# Minibinder variants against a bacterial DUF302 domain-containing protein

The target is a DUF302 domain-containing protein from bacteria.

Target sequence: MAKMLINVESTKDFEQVVQAVQEKSKENGFGVMSVHEVHKILESKGMPISYKCTIVEICQPKAASQVLSKKPEVSTAMPCRISVYEQDGKVVLSTIAPTELLKLYQADEFKELAEEVENTIKKIMEEAAK

Starting binder sequence: GTEELMAKLEDIKQNNIPDKEVAKVYLELQARFQELFDRVDQGEDTVDTIRQIVALNNAKWDILLIFKARDAQ

A model of the two together, with the target as the first chain:
Amino acid sequence: MAKMLINVESTKDFEQVVQAVQEKSKENGFGVMSVHEVHKILESKGMPISYKCTIVEICQPKAASQVLSKKPEVSTAMPCRISVYEQDGKVVLSTIAPTELLKLYQADEFKELAEEVENTIKKIMEEAAK
Amino acid sequence: GTEELMAKLEDIKQNNIPDKEVAKVYLELQARFQELFDRVDQGEDTVDTIRQIVALNNAKWDILLIFKARDAQ
């Protein structure tokens, strides 16, 4: 049974994984649009959490253009987000599977494109975790 | 539930809610997101549940962007 979250674990240092996600995204044709250091943001607002968490936003411009040209409402689920967080002495990379997200928008015509994007994101996450 | 959290998000967008209270809502959104996500992983994957998960995730995003905008001022 396919899970909605794609998870990869790493024994590398948290900051090294966050940097590697950005580098591997660029190497694989994804633009890095934003990086949110959630644990620092929450601490600065007086609501700290006990672990490091950073969210990296990435976008494959060609895929985004193809989908948004026909179904602009998919923009509410874009860009792709890779969450990097510490758990149990390890670093976890996590994302919602693009193929699962497309089911919500009845966008089956983009299934093969979503599978390609998803496979590339898995590759990015696995390479970043090494 | 989810509907109440979305109303809190709308209030945050329309009013000058203090950062600490906005961050509290972020954590409430995360907790609800995780609760529903765990249900989907256990096989309760209705369209309505998945739609709520996406809405909650986007709401968390809106708050992070609100913080970014406030911090830039």
């Amino acid at each position: 049974m396919a899970k909605m979250l794609i998870n990869v674990e790493s024994t590398k240092d948290f900051e090294q994984v966050v940097q590697a996600v950005q580098e591997k995204s660029k190497e694989n044709g994804f633009g890095v649009m934003s990086v949110h250091e959630v644990h620092k943001i929450l601490e600065s607002k007086g609501m700290p959490i006990s672990y490091k968490c950073t969210i990296v936003e990435i976008c494959q411009p060609k895929a985004a253009s193809q989908v948004l040209s026909k179904k602009p409402e998919v923009s509410t689920a874009m860009p792709c987000r890779i969450s990097v967080y510490e758990q149990d002495g390890k670093v976890v990379l996590s994302t919602i599977a693009p193929t699962e997200l497309l089911k919500l928008y009845q966008a089956d015509e983009f299934k093969e494109l979503a599978e390609e994007v998803e496979n590339t994101i898995k590759k990015i996450m696995e390479e970043a975790a090494k | 539930g989810t509907e109440e959290l979305m109303a809190k998000l709308e209030d945050i967008k329309q009013n000058n809610i203090p950062d600490k209270e906005v961050a509290k809502v972020y954590l409430e959104l995360q907790a609800r997101f995780q609760e529903l996500f765990d249900r989907v992983d256990q096989g309760e994957d209705t369209v309505d549940t998945i739609r709520q998960i996406v809405a909650l995730n986007n709401a968390k995003w809106d708050i992070l962007l609100i913080f970014k905008a406030r911090d830039a001022q």

All structures and binding effects described here come from computational prediction, not from measurement.

## Around target M4 and E100

The first design combines binder mutations F37V in helix 2 and I50Y in helix 3. F37 rests against target M4 and L5, and I50 against target L104. The result is expected to be a much stronger binder and becomes the running best.

V37 keeps the same partners, while Y50 lies against target M4 and K103 and hydrogen bonds to E100. Binder L27 also gains target L42, and binder D41 gains target K3. A polar group reaching E100 may help, but neither mutation can be credited separately.

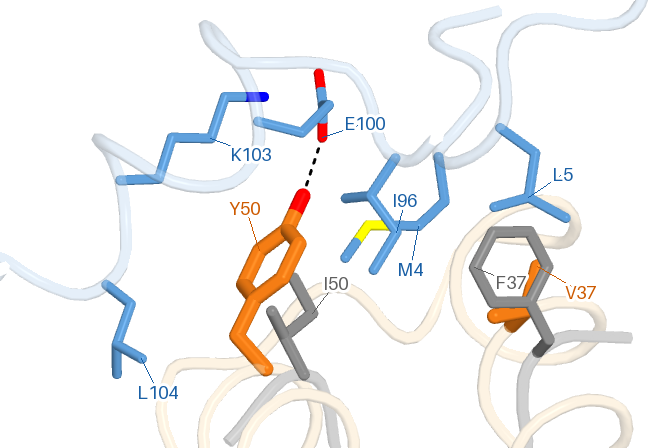
I50Y and F37V near target M4, L5, E100, K103 and L104, with old side chains gray, new ones orange and target residues blue. Throughout, dashed lines are the polar contacts of just the one model drawn; some don't hold up in repeat predictions, and the text doesn't count them.

## The target's V38 to M47 stretch

A23L enlarges a helix 2 alanine that sits against target M47. This design is far inferior to the running best by the score. No reliable binding pose emerges, so there are no new contacts to inspect. Possibly the helix approaches the target too closely here to fit a leucine.

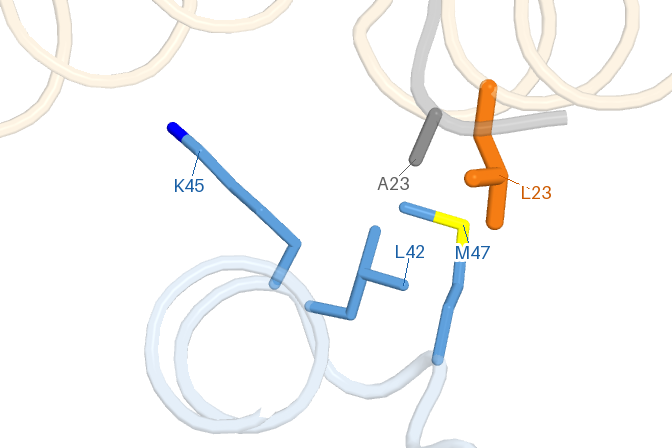
A23L beside target L42, K45 and M47.

Next come L27T and F67M. In helix 2, L27 touches target L42, M47 and I49, and in helix 3, F67 covers target I41 and K45. A much weaker binder is expected, and both mutations are dropped. The complex cannot be placed with confidence. Each mutation reduces hydrophobic bulk facing this stretch, so either could be responsible.

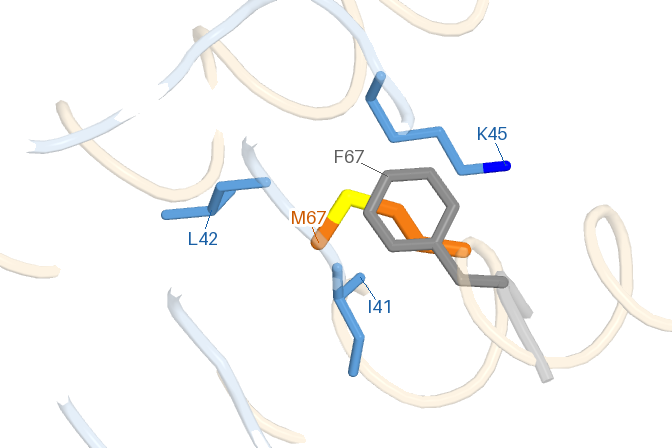
F67M with target I41, L42 and K45.

Y26W changes a helix 2 ring lying on target V38 and L42, while N58M replaces a helix 3 amide that hydrogen bonds to the backbone of target T76. By the score, the pair is inferior to the running best. W26 keeps the tyrosine's partners, and M58 touches T76 without the hydrogen bond. Losing that bond is a plausible cost, though the larger ring may contribute.

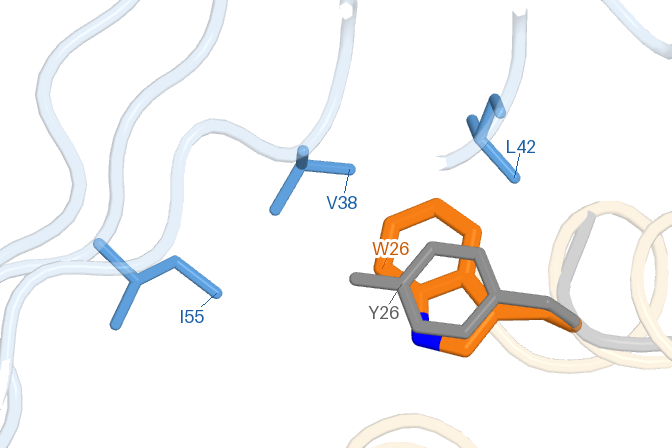
Y26W against target V38, L42 and I55.

## The target's N-terminus and the K45 edge

D41Y in helix 2 is paired with N57Q in helix 3. Binder D41 touches target K3 and hydrogen bonds to the M4 backbone, while binder N57 only grazes target R81 and I96. The design is expected to be a weaker binder and is set aside.

Y41 contacts target K3 and M4 and bonds to the L5 backbone instead, and Q57 settles against target I96. Binder Y50 adds packing against target E100, but V37 loses target M4. These mixed changes give no clear explanation.

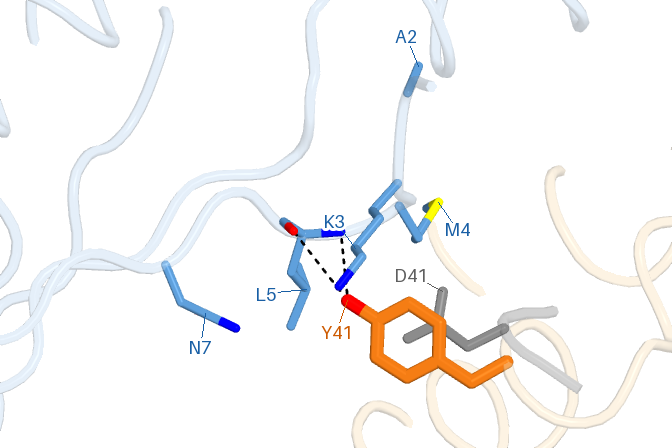
D41Y alongside target K3, M4 and L5.

R51V and D71E both lie in helix 3, where R51 brushes target L104 and D71 forms a salt bridge with target K45. The score rates this design far inferior to the running best. Yet E71 keeps the salt bridge, V51 meets L104, and binder Y50 and N57 gain packing against target E100 and I96, respectively. The contacts do not account for the drop.

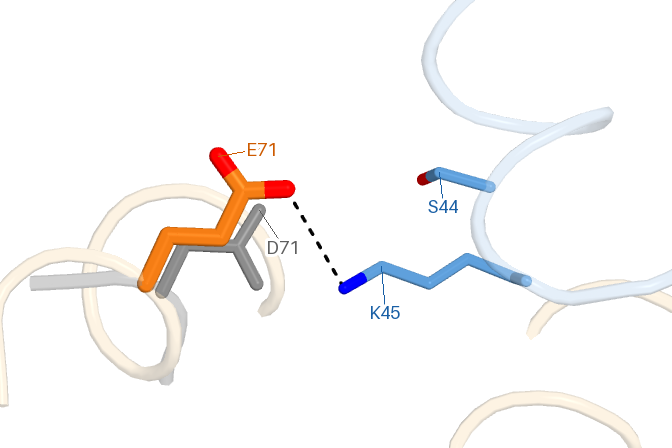
D71E near target S44 and K45.

K20L alters a helix 2 lysine resting on the target loop at G46 and M47. The score is essentially unchanged, and the running best keeps K20. Leucine touches the same residues, which suggests that this contact does not need a charge.

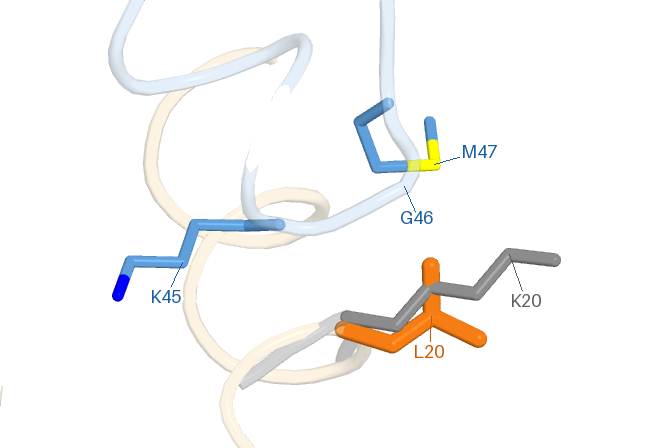
K20L beside target K45, G46 and M47.

D41W, on its own, replaces the aspartate that contacts target K3 and bonds to the M4 backbone. A much weaker binder is expected, so D41 stays. W41 touches target M1 instead, and binder V37 and V40 both lose M4, although binder N57 gains target I96. Together with D41Y, this suggests that a large aromatic fits poorly beside the target's N-terminus.

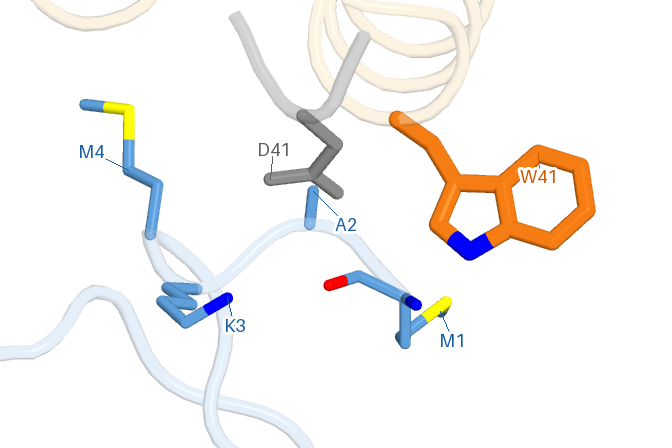
D41W with target M1, A2, K3 and M4.

Another design combines Y26I, at the ring touching target V38 and L42, with F67W, at the ring touching target I41 and K45. It is far inferior by the score and is discarded. The prediction settles on no trustworthy pose. Isoleucine may cover too little surface, or tryptophan may crowd the target helix, but both explanations are guesses.

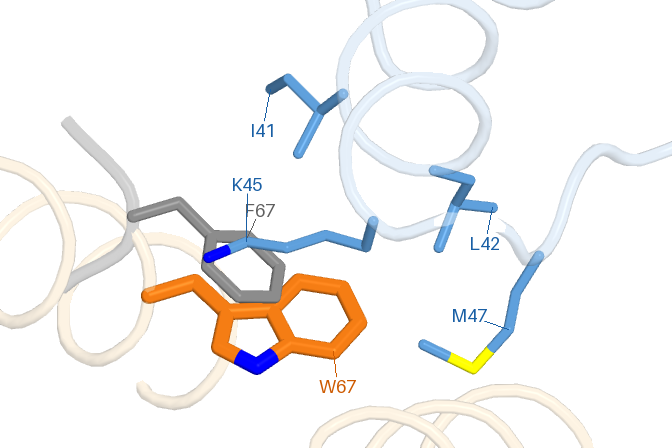
F67W near target I41, L42, K45 and M47.

## Charged target residues E100, E57 and R81

K20M changes the lysine on target G46 and M47, and Y50K replaces the tyrosine that touches target M4 and K103 and hydrogen bonds to E100. This design is expected to be a stronger binder, and both mutations enter the running best.

M20 keeps the loop contacts. K50 lies along target M4 and L104 and forms a salt bridge with E100, so lysine plausibly suits the site with both its hydrocarbon stem and its charged tip. Binder F33 gains target L5, and binder N57 gains target I96. Meanwhile, V37 and V40 lose target M4 and D41 loses its bond to that backbone, so those contacts appear dispensable here.

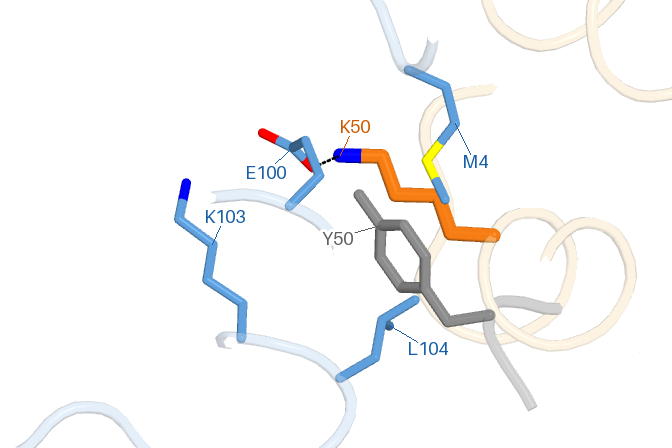
Y50K among target M4, E100, K103 and L104.

W61Q swaps out a helix 3 tryptophan lying against target H36, E57 and R81. The design is superior by the score and becomes the running best. Q61 hydrogen bonds to target H36 and E57 while staying against E57 and R81. New hydrogen bonds also join binder N58 to target Y105 and binder K68 to target S34, though F33 loses target L5. These polar strand residues probably favor a compact amide, which can donate and accept hydrogen bonds, over a bulky ring.

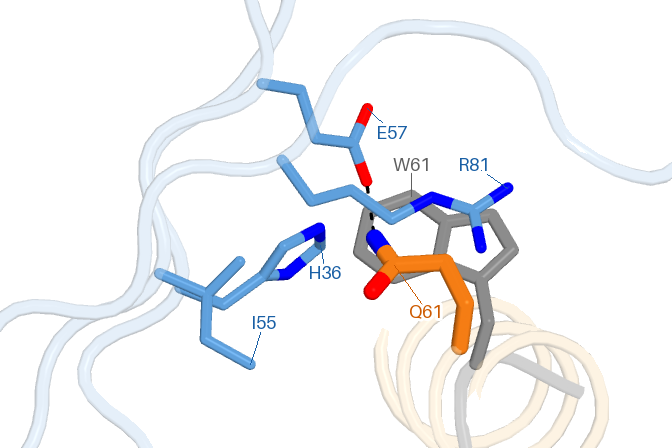
W61Q facing target H36, I55, E57 and R81.

## Contacts with target M4 and the K45 to M47 segment

D19W in helix 2 comes with I53V in helix 3. D19 forms a salt bridge with target K45, and I53 touches target M4. The expectation is a much weaker binder, so neither is kept. W19 still touches K45 but cannot pair with its charge, and V53 still reaches M4. The lost salt bridge, the smaller side chain at position 53, or both may be responsible.

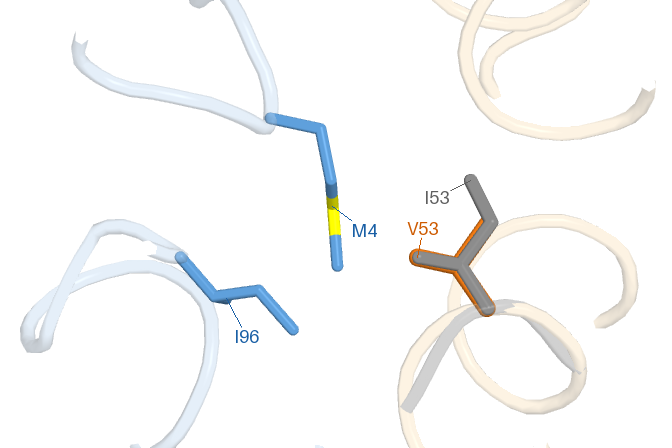
I53V beside target M4 and I96.

I53F alone puts a ring in place of that same isoleucine against target M4. By the score it is far inferior to the running best. F53 retains the M4 contact, but binder N58 loses its hydrogen bond to target Y105. The added bulk may shift how helix 3 sits on the target.

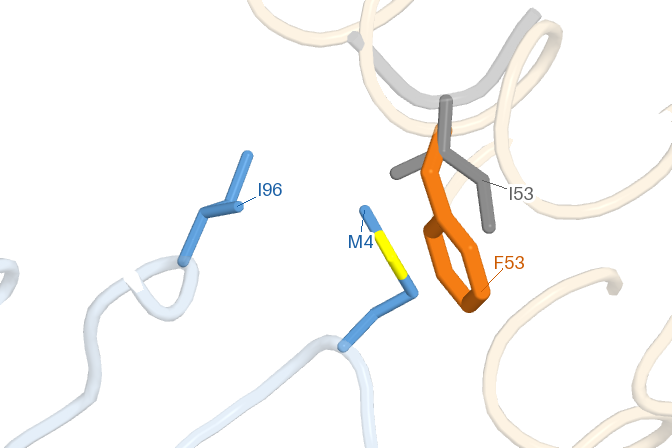
I53F with target M4 and I96.

M20K restores the starting lysine where methionine touches target G46 and M47. Predicted binding is about the same, and the running best retains M20. K20 still contacts M47. This indifference points to Y50K as the likely source of the gain when it was paired with K20M.

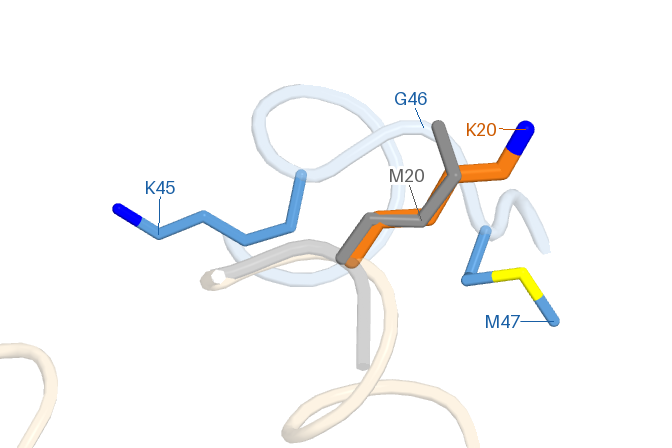
M20K near target K45, G46 and M47.

## Around target H36 and R81

D19Q removes the charge paired with target K45, while L64Y enlarges a helix 3 leucine resting on target H36 and V38. The design is expected to be a weaker binder and is not carried forward.

Q19 hydrogen bonds to K45, and Y64 touches target H36 and I55 and bonds to target E57. Binder Q61 also gains a bond to target R81. The added hydrogen bonds may not repay the loss of the salt bridge and the V38 contact.

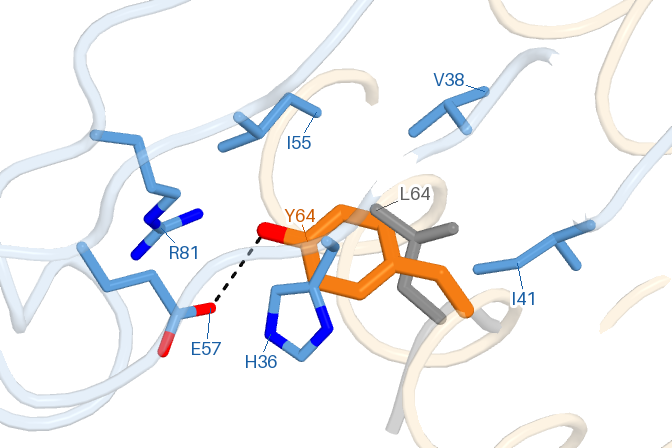
L64Y among target H36, V38, I55, E57 and R81.

V37M and N58L are tried together. V37 touches target L5, and N58 hydrogen bonds to target R81, Y105 and the T76 backbone. The pair is far inferior to the running best by the score. M37 reaches target M4 as well as L5, and Q61 gains a bond to R81, but L58 merely rests on T76. As with N58M, a nonpolar side chain probably leaves polar partners unsatisfied, though neither design isolates position 58.

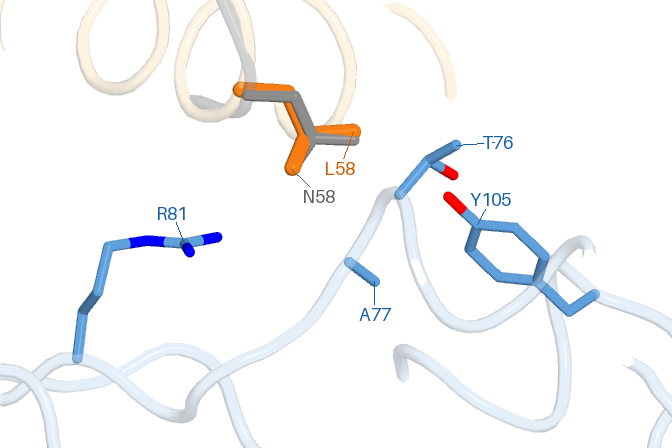
N58L beside target T76, A77, R81 and Y105.

## Helix 2 along the target's M47 loop

L27K replaces the leucine on target L42 and M47, and I53Y replaces the isoleucine on target M4. A much weaker binder is expected, leaving the running best unchanged.

K27 keeps M47 and bonds to the backbone of target P48, but gives up L42. Y53 touches target M4 and L5, while binder N58 loses its bond to target Y105, as it does with I53F. The ring at position 53 could explain the drop, so the effect of L27K remains uncertain.

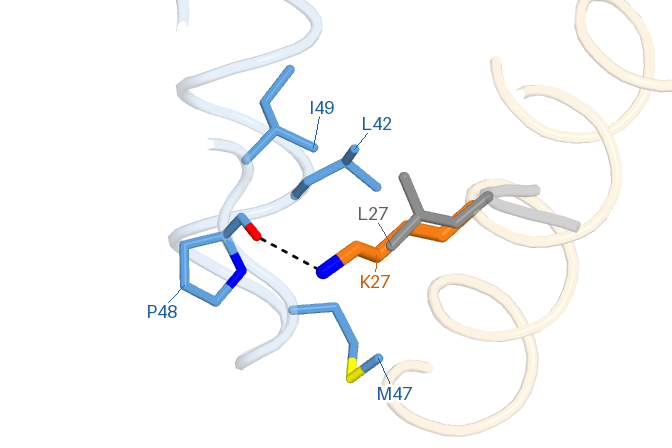
L27K with target L42, M47, P48 and I49.

E21T and K24A both sit in helix 2, where E21 has no consistent target contact and K24 leans on target M47. The design is roughly level with the running best by the score and is not adopted. T21 likewise finds no steady partner, and A24 only skims M47, suggesting that neither position contributes much.

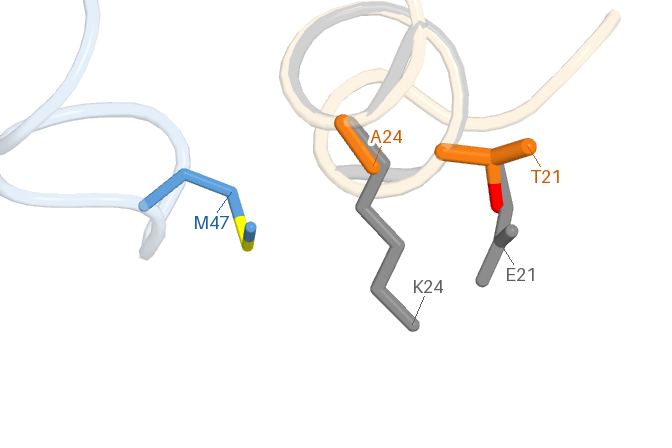
K24A and E21T shown with target M47.

## The interface as a whole

The best design overall is the one produced by W61Q. It differs from the start by K20M, F37V, I50K and W61Q, has a confidently predicted interface, and is expected to be a much stronger binder.

Final binder sequence: GTEELMAKLEDIKQNNIPDMEVAKVYLELQARFQELVDRVDQGEDTVDTKRQIVALNNAKQDILLIFKARDAQ

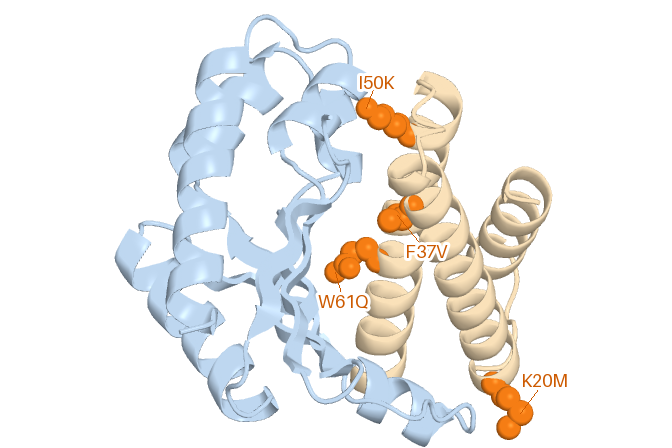
The whole final complex, with the target pale blue, the binder pale orange and side chains that differ from the start as orange spheres.

The predictions favor polar side chains where helix 3 meets the target's polar residues. The clearest case is glutamine at binder position 61, facing target H36 and E57. They also favor lysine at 50 beside target E100, and asparagine at 58 bonding to target T76, R81 and Y105. At the edge, the best design keeps binder D19 and D71 paired with target K45.

For packing, the favored arrangement has a small A23 against target M47, with binder Y26, L27, L64 and F67 covering the target's V38 to M47 stretch. Binder V37 meets target L5, and I53 meets target M4. Apart from 23 and 53, these positions were changed only in pairs, so their individual requirements are less certain. Binder positions 20, 21 and 24 appear tolerant.

The predictions argue most directly against leucine at binder position 23, tryptophan at 41 and phenylalanine at 53. More tentatively, they disfavor a nonpolar residue at 58 and loss of the negative charge at 19. Overall, they favor side chains matched to the local space and polarity over added bulk.